# An antibody Fv against the helix-flanked loop of an excisionase

A tyrosine in a short loop between two helices was the landmark of this site on an excisionase from Pseudomonadota. Around it lay charged side chains and a hydrophobic patch.

Target sequence: MKNDYSIKNEVPAQSTLLSTRYVRLKLFSELTGYSVKALQRKIEDGIWREGQEYLRGPDGRILVDVLGYDKWVQS

Starting Fv: VH: QVQLVQSGAEVKKPGSSVKVSCKASGYTFTDYHMHWVRQAPGQGLEWMGWIDPEDGETQYNEKFKGRVTITADKSTSTAYMELSSLRSEDTAVYYCARLHPIRGYWGQGTTVTVSS VL: DIQMTQSPSSLSASVGDRVTITCKASQNIYFFFAWYQQKPGKAPKSLISSADRLQSGVPSRFSGSGSGTDFTLTISSLQPEDFATYFCQQFGSSSHTFGQGTKVEIK

Predicted structure:
Amino acid sequence: MKNDYSIKNEVPAQSTLLSTRYVRLKLFSELTGYSVKALQRKIEDGIWREGQEYLRGPDGRILVDVLGYDKWVQS
Amino acid sequence: QVQLVQSGAEVKKPGSSVKVSCKASGYTFTDYHMHWVRQAPGQGLEWMGWIDPEDGETQYNEKFKGRVTITADKSTSTAYMELSSLRSEDTAVYYCARLHPIRGYWGQGTTVTVSS
Amino acid sequence: DIQMTQSPSSLSASVGDRVTITCKASQNIYFFFAWYQQKPGKAPKSLISSADRLQSGVPSRFSGSGSGTDFTLTISSLQPEDFATYFCQQFGSSSHTFGQGTKVEIK
Repeated sequence: MKNDYSIKNEVPAQSTLLSTRYVRLKLFSELTGYSVKALQRKIEDGIWREGQEYLRGPDGRILVDVLGYDKWVQS
Repeated sequence: QVQLVQSGAEVKKPGSSVKVSCKASGYTFTDYHMHWVRQAPGQGLEWMGWIDPEDGETQYNEKFKGRVTITADKSTSTAYMELSSLRSEDTAVYYCARLHPIRGYWGQGTTVTVSS
Repeated sequence: DIQMTQSPSSLSASVGDRVTITCKASQNIYFFFAWYQQKPGKAPKSLISSADRLQSGVPSRFSGSGSGTDFTLTISSLQPEDFATYFCQQFGSSSHTFGQGTKVEIK
């Protein structure tokens, strides 16, 4: 893993690091340059799978797992 | 293969506007943001903004204070960048780029010279 | 905004030298990071994506390392075609930024 100091283990008091690993779809679009629709199609078409490249947060929204994404790019 | 082909060089007077085009081919135009980046002579790269061609949403670098407008035409797979109220310090090479953590693709650049 | 500090701003080297260029981000950007090469009069060219992923067609003498805030580009044995300016870029925020560049010149 490129981020071996266990991003999940570096939780500040504000829990900022945990939200950084799991990124809302819109922000992921802005960071990577995928259009939001292109990302939505990956989910809808089953190219990305829950528990692998994304998951639903406690509020029901899609969260992209940046580590899962990186693994997917390598496949 | 991905290609980004830009319009030709421009010479402009201070206070005028310039509009640069960038025609994309070799990929689904609406699947990726298109970015604009400029480079003044002897200087580094400066990000100007992006557009999502699917819905026309944009984000701009605050430095340009509303002088930049980025648009896209899905039917021609062409993005545009317009910079208004030109100043001599806007003299630069302007690039369109499909910037992405997997791979970036760049247009050939458009030289814009602002002089009286 | 995330500031990218690139060092050195320039260096002189001979063919065959090992060259190391660094970029430091003002905050953690994970592997959302790329290196570009630019020759005079040409557009930038992608070298390395995701901090360490060599782009196709790029010679294996180029390598990238690092994650988080500290990133390094290494050219193991400099060749004549490698004299160029190198830029880093961050993808850790929606307001993208580049390092100021490192010019690699012939000694």

All structures and binding outcomes here were predicted by computation, and none was measured. H: and L: mark the binder's heavy and light chains, each numbered sequentially; unprefixed residues are the target's. Each variant was built on the incumbent, the best design so far, and its substitutions were kept only if it came out ahead.

## L:serine 50 to arginine, L:arginine 53 to lysine, L:glycine 92 to aspartate

This variant came out behind in the prediction. In CDR-L2, L:Arg50 reached Leu31 and took over the Asp70 salt bridge from position 53, whose lysine only grazed Asp70. L:Asp92 in CDR-L3 paired with Lys8. The pose shifted and L:Phe32 left Val66, which may have outweighed the new pairings.

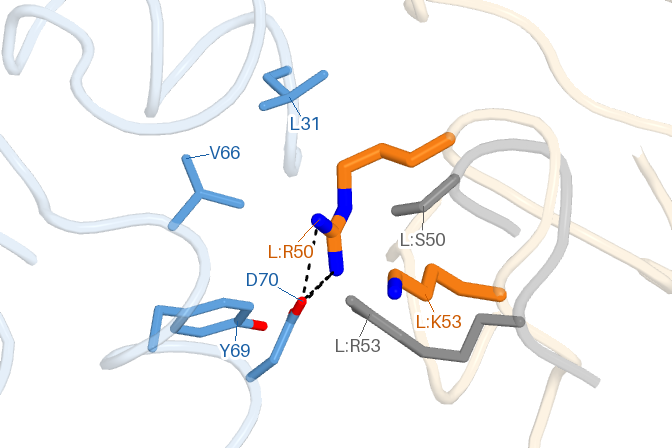
L:serine 50 to arginine and L:arginine 53 to lysine near Leu31 and Asp70, with old side chains gray, new ones orange and target residues blue. These views use one predicted model apiece and draw its polar contacts as dashes; the text follows the consensus of the predictions, so the two can differ.

## H:glutamate 57 to tryptophan, L:glycine 92 to isoleucine

The pair was inferior by the score. H:Glu57 in CDR-H2 had formed a salt bridge with Lys26 while lying near the like-charged Glu30. Tryptophan rested against both, and L:Ile92 reached Leu17. Added hydrophobic contact may have been poor compensation for the charge pair.

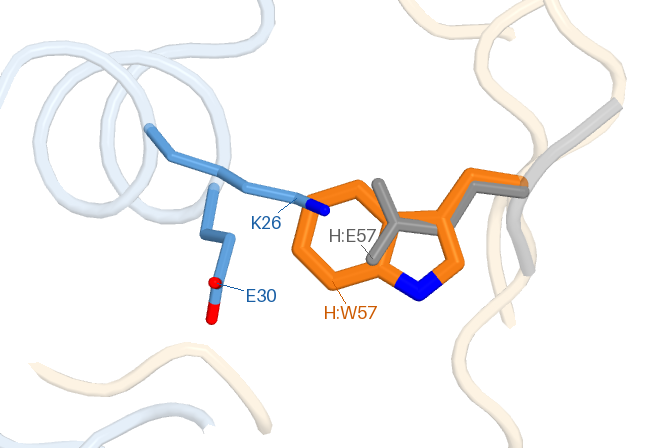
H:glutamate 57 to tryptophan beside Lys26 and Glu30.

## L:arginine 53 to asparagine, L:phenylalanine 91 to leucine

The prediction put this variant behind. The short, neutral L:Asn53 gave up the Asp70 salt bridge, a plausible cost, and only brushed Val73. In CDR-L3, L:Leu91 made as little contact with Leu31 as phenylalanine had.

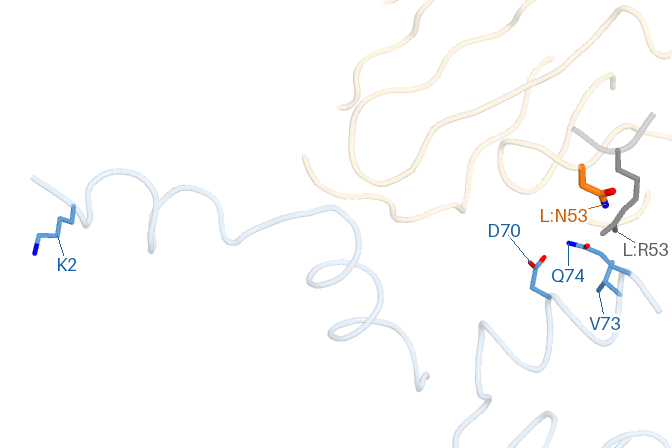
L:arginine 53 to asparagine near Asp70 and Val73.

## H:tyrosine 32 to tryptophan, L:serine 94 to tyrosine

These substitutions scored as inferior. In CDR-H1, tryptophan kept the contact with the loop's Tyr34 and added Gly33. In CDR-L3, L:Ser94 had sat against Glu30, whereas tyrosine scarcely met it. The contacts offered no clear explanation.

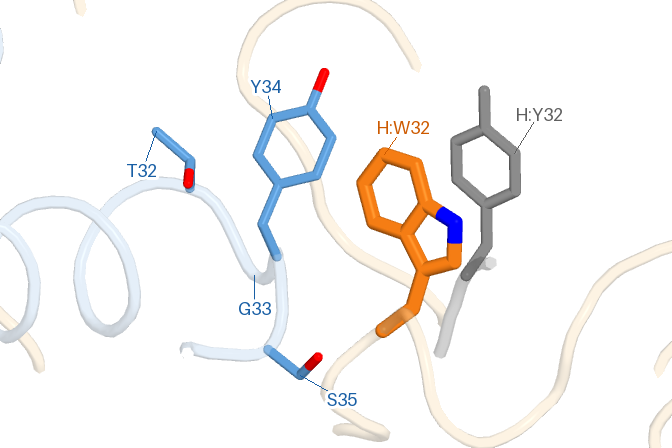
H:tyrosine 32 to tryptophan beside Gly33 and Tyr34.

## H:aspartate 31 to asparagine, L:serine 94 to arginine

The variant came out level with the incumbent. H:Asn31 in CDR-H1 kept aspartate's backbone hydrogen bond to Ser35 and its contact with Ala38, but the Arg41 salt bridge became a hydrogen bond. L:Arg94 gained a salt bridge with Glu30, so the changes may have cancelled.

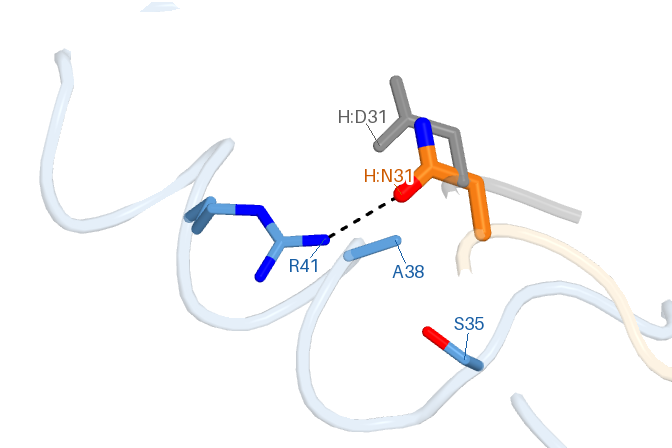
H:aspartate 31 to asparagine with Ser35, Ala38 and Arg41.

## H:histidine 100 to asparagine, H:proline 101 to threonine

The score was essentially unchanged. Both CDR-H3 residues had rested on Thr32, and both replacements hydrogen-bonded to its backbone, which proline, lacking an amide hydrogen, cannot do as a donor. H:Thr101 also bonded to Tyr69, and the pose shifted. Why these bonds brought no gain was unclear.

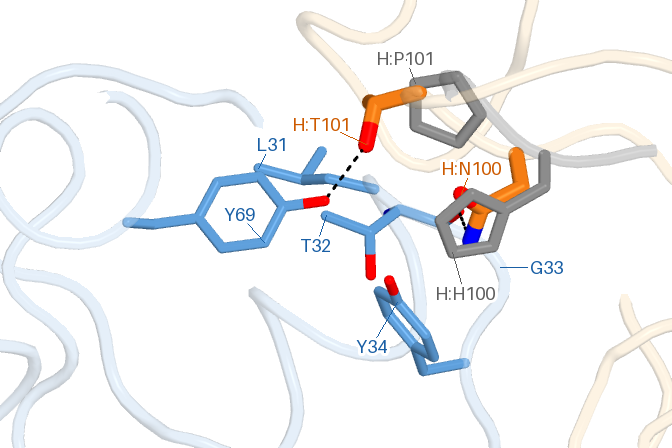
H:histidine 100 to asparagine and H:proline 101 to threonine near Thr32, Tyr34 and Tyr69.

## L:phenylalanine 31 to tyrosine, L:serine 93 to leucine

This pair fell behind in the prediction. In CDR-L1, tyrosine stayed against Val66 and Asp70 but lost Lys2, with no hydrogen bond to show for its hydroxyl. L:Leu93 in CDR-L3 traded a glancing contact with Leu31 for packing against Leu27. Neither change was an obvious cause.

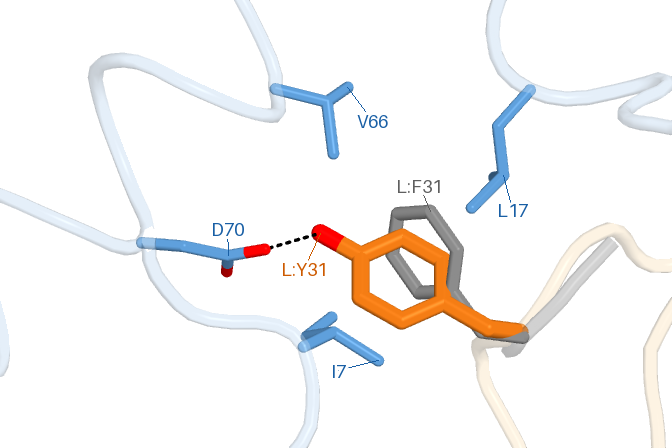
L:phenylalanine 31 to tyrosine beside Val66 and Asp70.

## L:glycine 92 to glutamate, L:serine 93 to isoleucine

By the score, the variant was inferior. Both positions had only skimmed Leu31; now L:Glu92 lay against Leu17 and L:Ile93 against Glu30, each matching a charged group with a hydrophobic one. That mismatch may have hurt, and L:His96 also lost its bond to the Glu30 backbone.

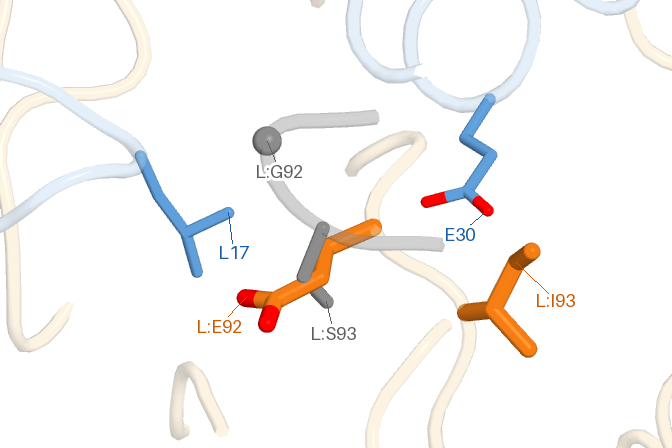
L:glycine 92 to glutamate and L:serine 93 to isoleucine with Leu17 and Glu30.

## H:aspartate 31 to isoleucine, H:tyrosine 32 to threonine, H:proline 101 to valine

The trio came out far behind in the prediction. H:Ile31 kept the Ser35 backbone bond but lost Ala38 and Arg41, while H:Thr32 touched Gly33 instead of Tyr34. H:Val101 bonded to the Thr32 backbone and reached Tyr69. Losing both a charge pair and an aromatic contact in CDR-H1 probably outweighed those gains.

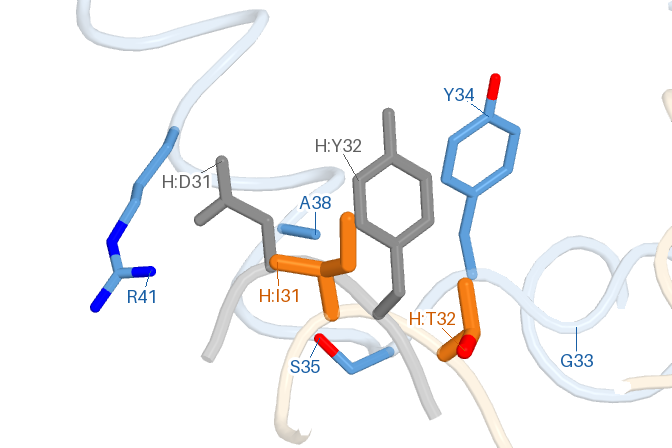
H:aspartate 31 to isoleucine and H:tyrosine 32 to threonine near Tyr34, Ala38 and Arg41.

## L:phenylalanine 91 to methionine, L:serine 94 to glutamine

This variant trailed in the prediction. L:Met91 remained marginal against Leu31, and L:Gln94 added a hydrogen bond to Glu30. H:His100 lost its packing on Thr32, as it had alongside L:Leu91, hinting at an indirect cost.

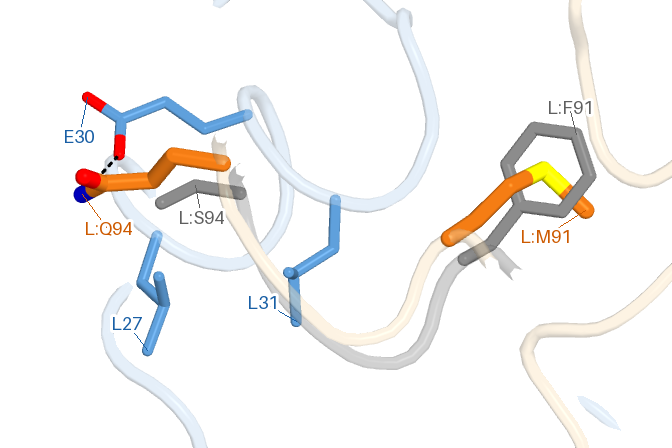
L:phenylalanine 91 to methionine and L:serine 94 to glutamine near Glu30 and Leu31.

## H:aspartate 31 to glutamate, H:aspartate 52 to serine, L:arginine 53 to tyrosine

The combination was inferior by the score. H:Glu31 kept the charge but not the Arg41 salt bridge, suggesting that length mattered. H:Ser52 in CDR-H2 lost Ser35, and L:Tyr53 lost Asp70, neither finding another steady partner.

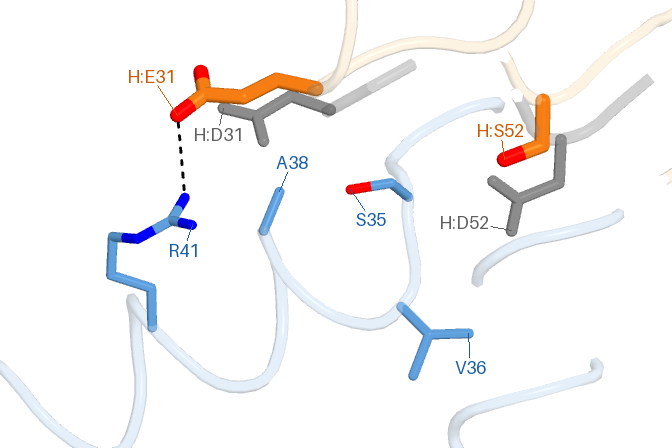
H:aspartate 31 to glutamate and H:aspartate 52 to serine near Ser35 and Arg41.

## H:leucine 99 to aspartate, H:proline 101 to glycine

The prediction placed this pair far behind. H:Asp99, like leucine, only skirted the target's loop, now carrying an unpaired charge. H:Gly101 bonded to the Thr32 backbone but no longer packed there. The pose moved, H:His100 left Thr32 and H:Ile102 left Val73, consistent with a loosened CDR-H3.

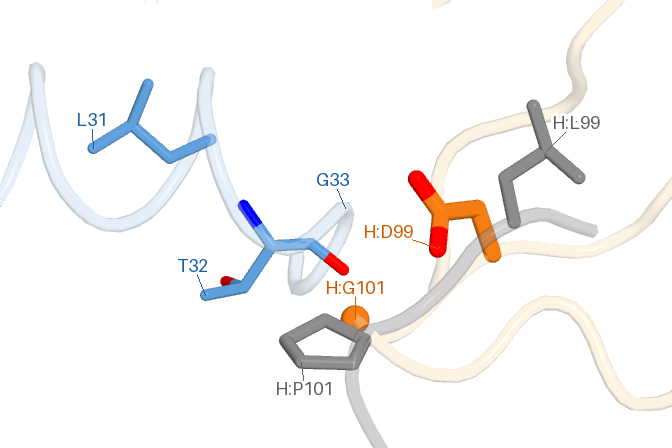
H:leucine 99 to aspartate and H:proline 101 to glycine near Leu31, Thr32 and Gly33.

## H:glycine 104 to serine

This substitution came out ahead in the prediction and gave a new incumbent. Neither residue touched the target steadily, so contacts did not explain the gain. Serine, being less flexible, may have steadied CDR-H3.

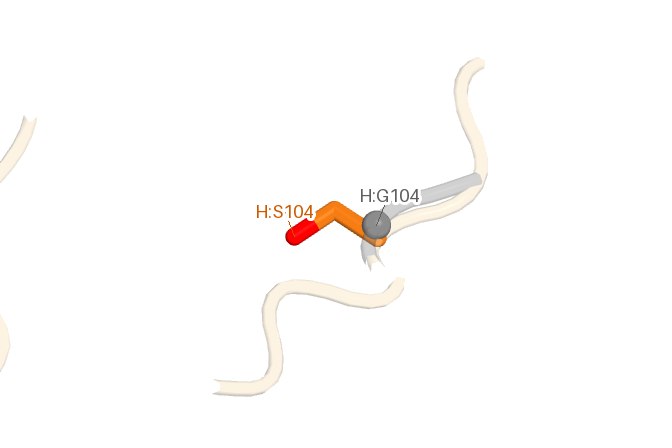
H:glycine 104 to serine, with no target residue close enough to draw.

## L:tyrosine 30 to arginine

The score stayed about the same, and tyrosine was retained. In CDR-L1, arginine exchanged packing against Leu18 and Thr20 for a hydrogen bond to the Thr20 backbone, apparently an even trade.

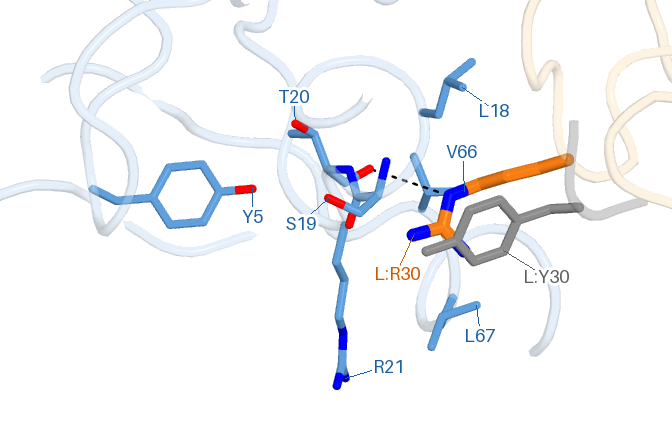
L:tyrosine 30 to arginine near Leu18 and Thr20.

## H:proline 101 to asparagine, L:aspartate 52 to histidine, L:phenylalanine 91 to asparagine

The variant was superior by the score, and all three substitutions were carried forward. H:Asn101 kept proline's packing on Thr32 and added hydrogen bonds to its backbone and to Tyr69. L:Asn91 bonded to the backbone of Leu31, which phenylalanine had hardly touched. Position 52 in CDR-L2 had no steady contact before or after. Satisfying exposed backbone groups probably helped, although H:Thr101 had made similar bonds in a variant that only tied.

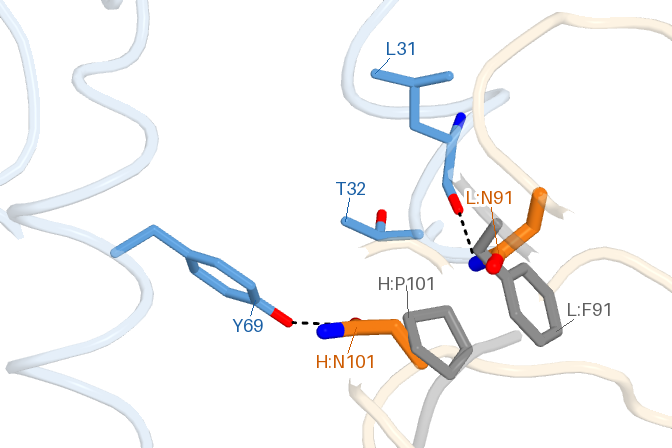
H:proline 101 to asparagine and L:phenylalanine 91 to asparagine with Leu31, Thr32 and Tyr69.

## H:glutamate 54 to glycine, L:serine 93 to lysine

This pair came out ahead in the prediction and became the incumbent. In CDR-H2, H:Glu54 had leaned on Lys37 without a salt bridge; glycine hydrogen-bonded to it through the backbone. As the pose shifted, H:Asp31 gained another bond to Ser35, and L:Lys93 settled against Glu30 while L:Ser94 left it. Lysine plausibly suited that acidic neighbor, though no salt bridge appeared.

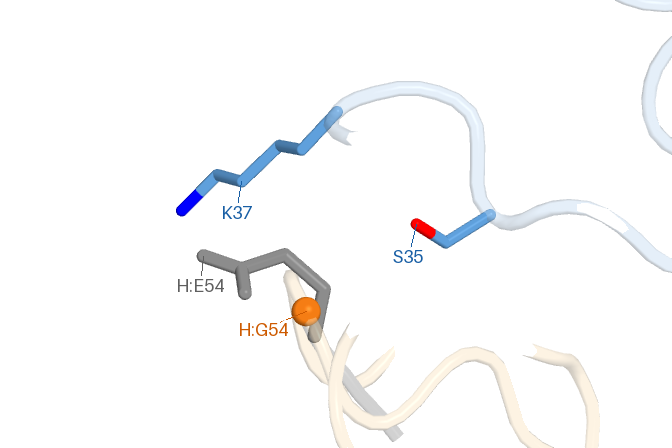
H:glutamate 54 to glycine beside Ser35 and Lys37.

## The resulting design

That last incumbent was the best overall, far ahead of the start in the prediction and with a confidently modelled interface. It carried H:Gly54, H:Asn101, H:Ser104, L:His52, L:Asn91 and L:Lys93.

Final Fv: VH: QVQLVQSGAEVKKPGSSVKVSCKASGYTFTDYHMHWVRQAPGQGLEWMGWIDPGDGETQYNEKFKGRVTITADKSTSTAYMELSSLRSEDTAVYYCARLHNIRSYWGQGTTVTVSS VL: DIQMTQSPSSLSASVGDRVTITCKASQNIYFFFAWYQQKPGKAPKSLISSAHRLQSGVPSRFSGSGSGTDFTLTISSLQPEDFATYFCQQNGKSSHTFGQGTKVEIK

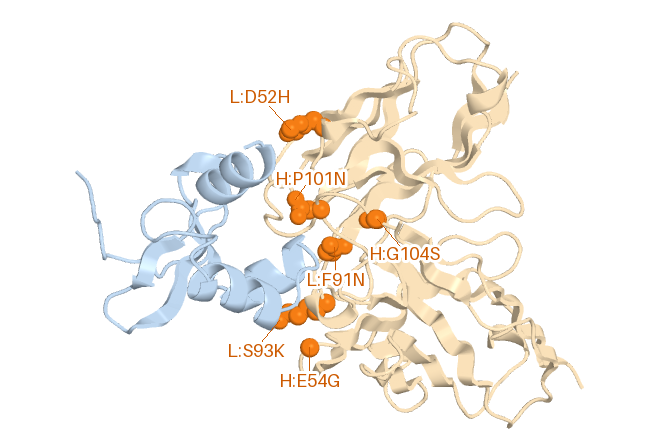
The final complex, with the target pale blue, the binder pale orange and side chains that differ from the start as orange spheres.

## What the target wanted

The predictions favored hydrogen bonds along the stretch from Thr32 to Lys37, made by the backbone of H:30, H:31, H:33 and H:54 and by polar residues at H:100, H:101 and L:91. Aromatics at H:32, L:30, L:31 and L:32 covered Tyr34 and the patch around Leu31 and Val66, with H:Ile102 on Val73. Charge pairs framed the site: H:Asp31 with Arg41, H:Glu57 with Lys26 and L:Arg53 with Asp70.

The predictions argued against abandoning those pairings without a polar substitute, replacing L:Gly92, putting hydrophobic residues at L:93, or combining an acid at H:99 with glycine at H:101. These cautions were tentative, because each came from substitutions made together; only H:Ser104 improved the prediction in isolation.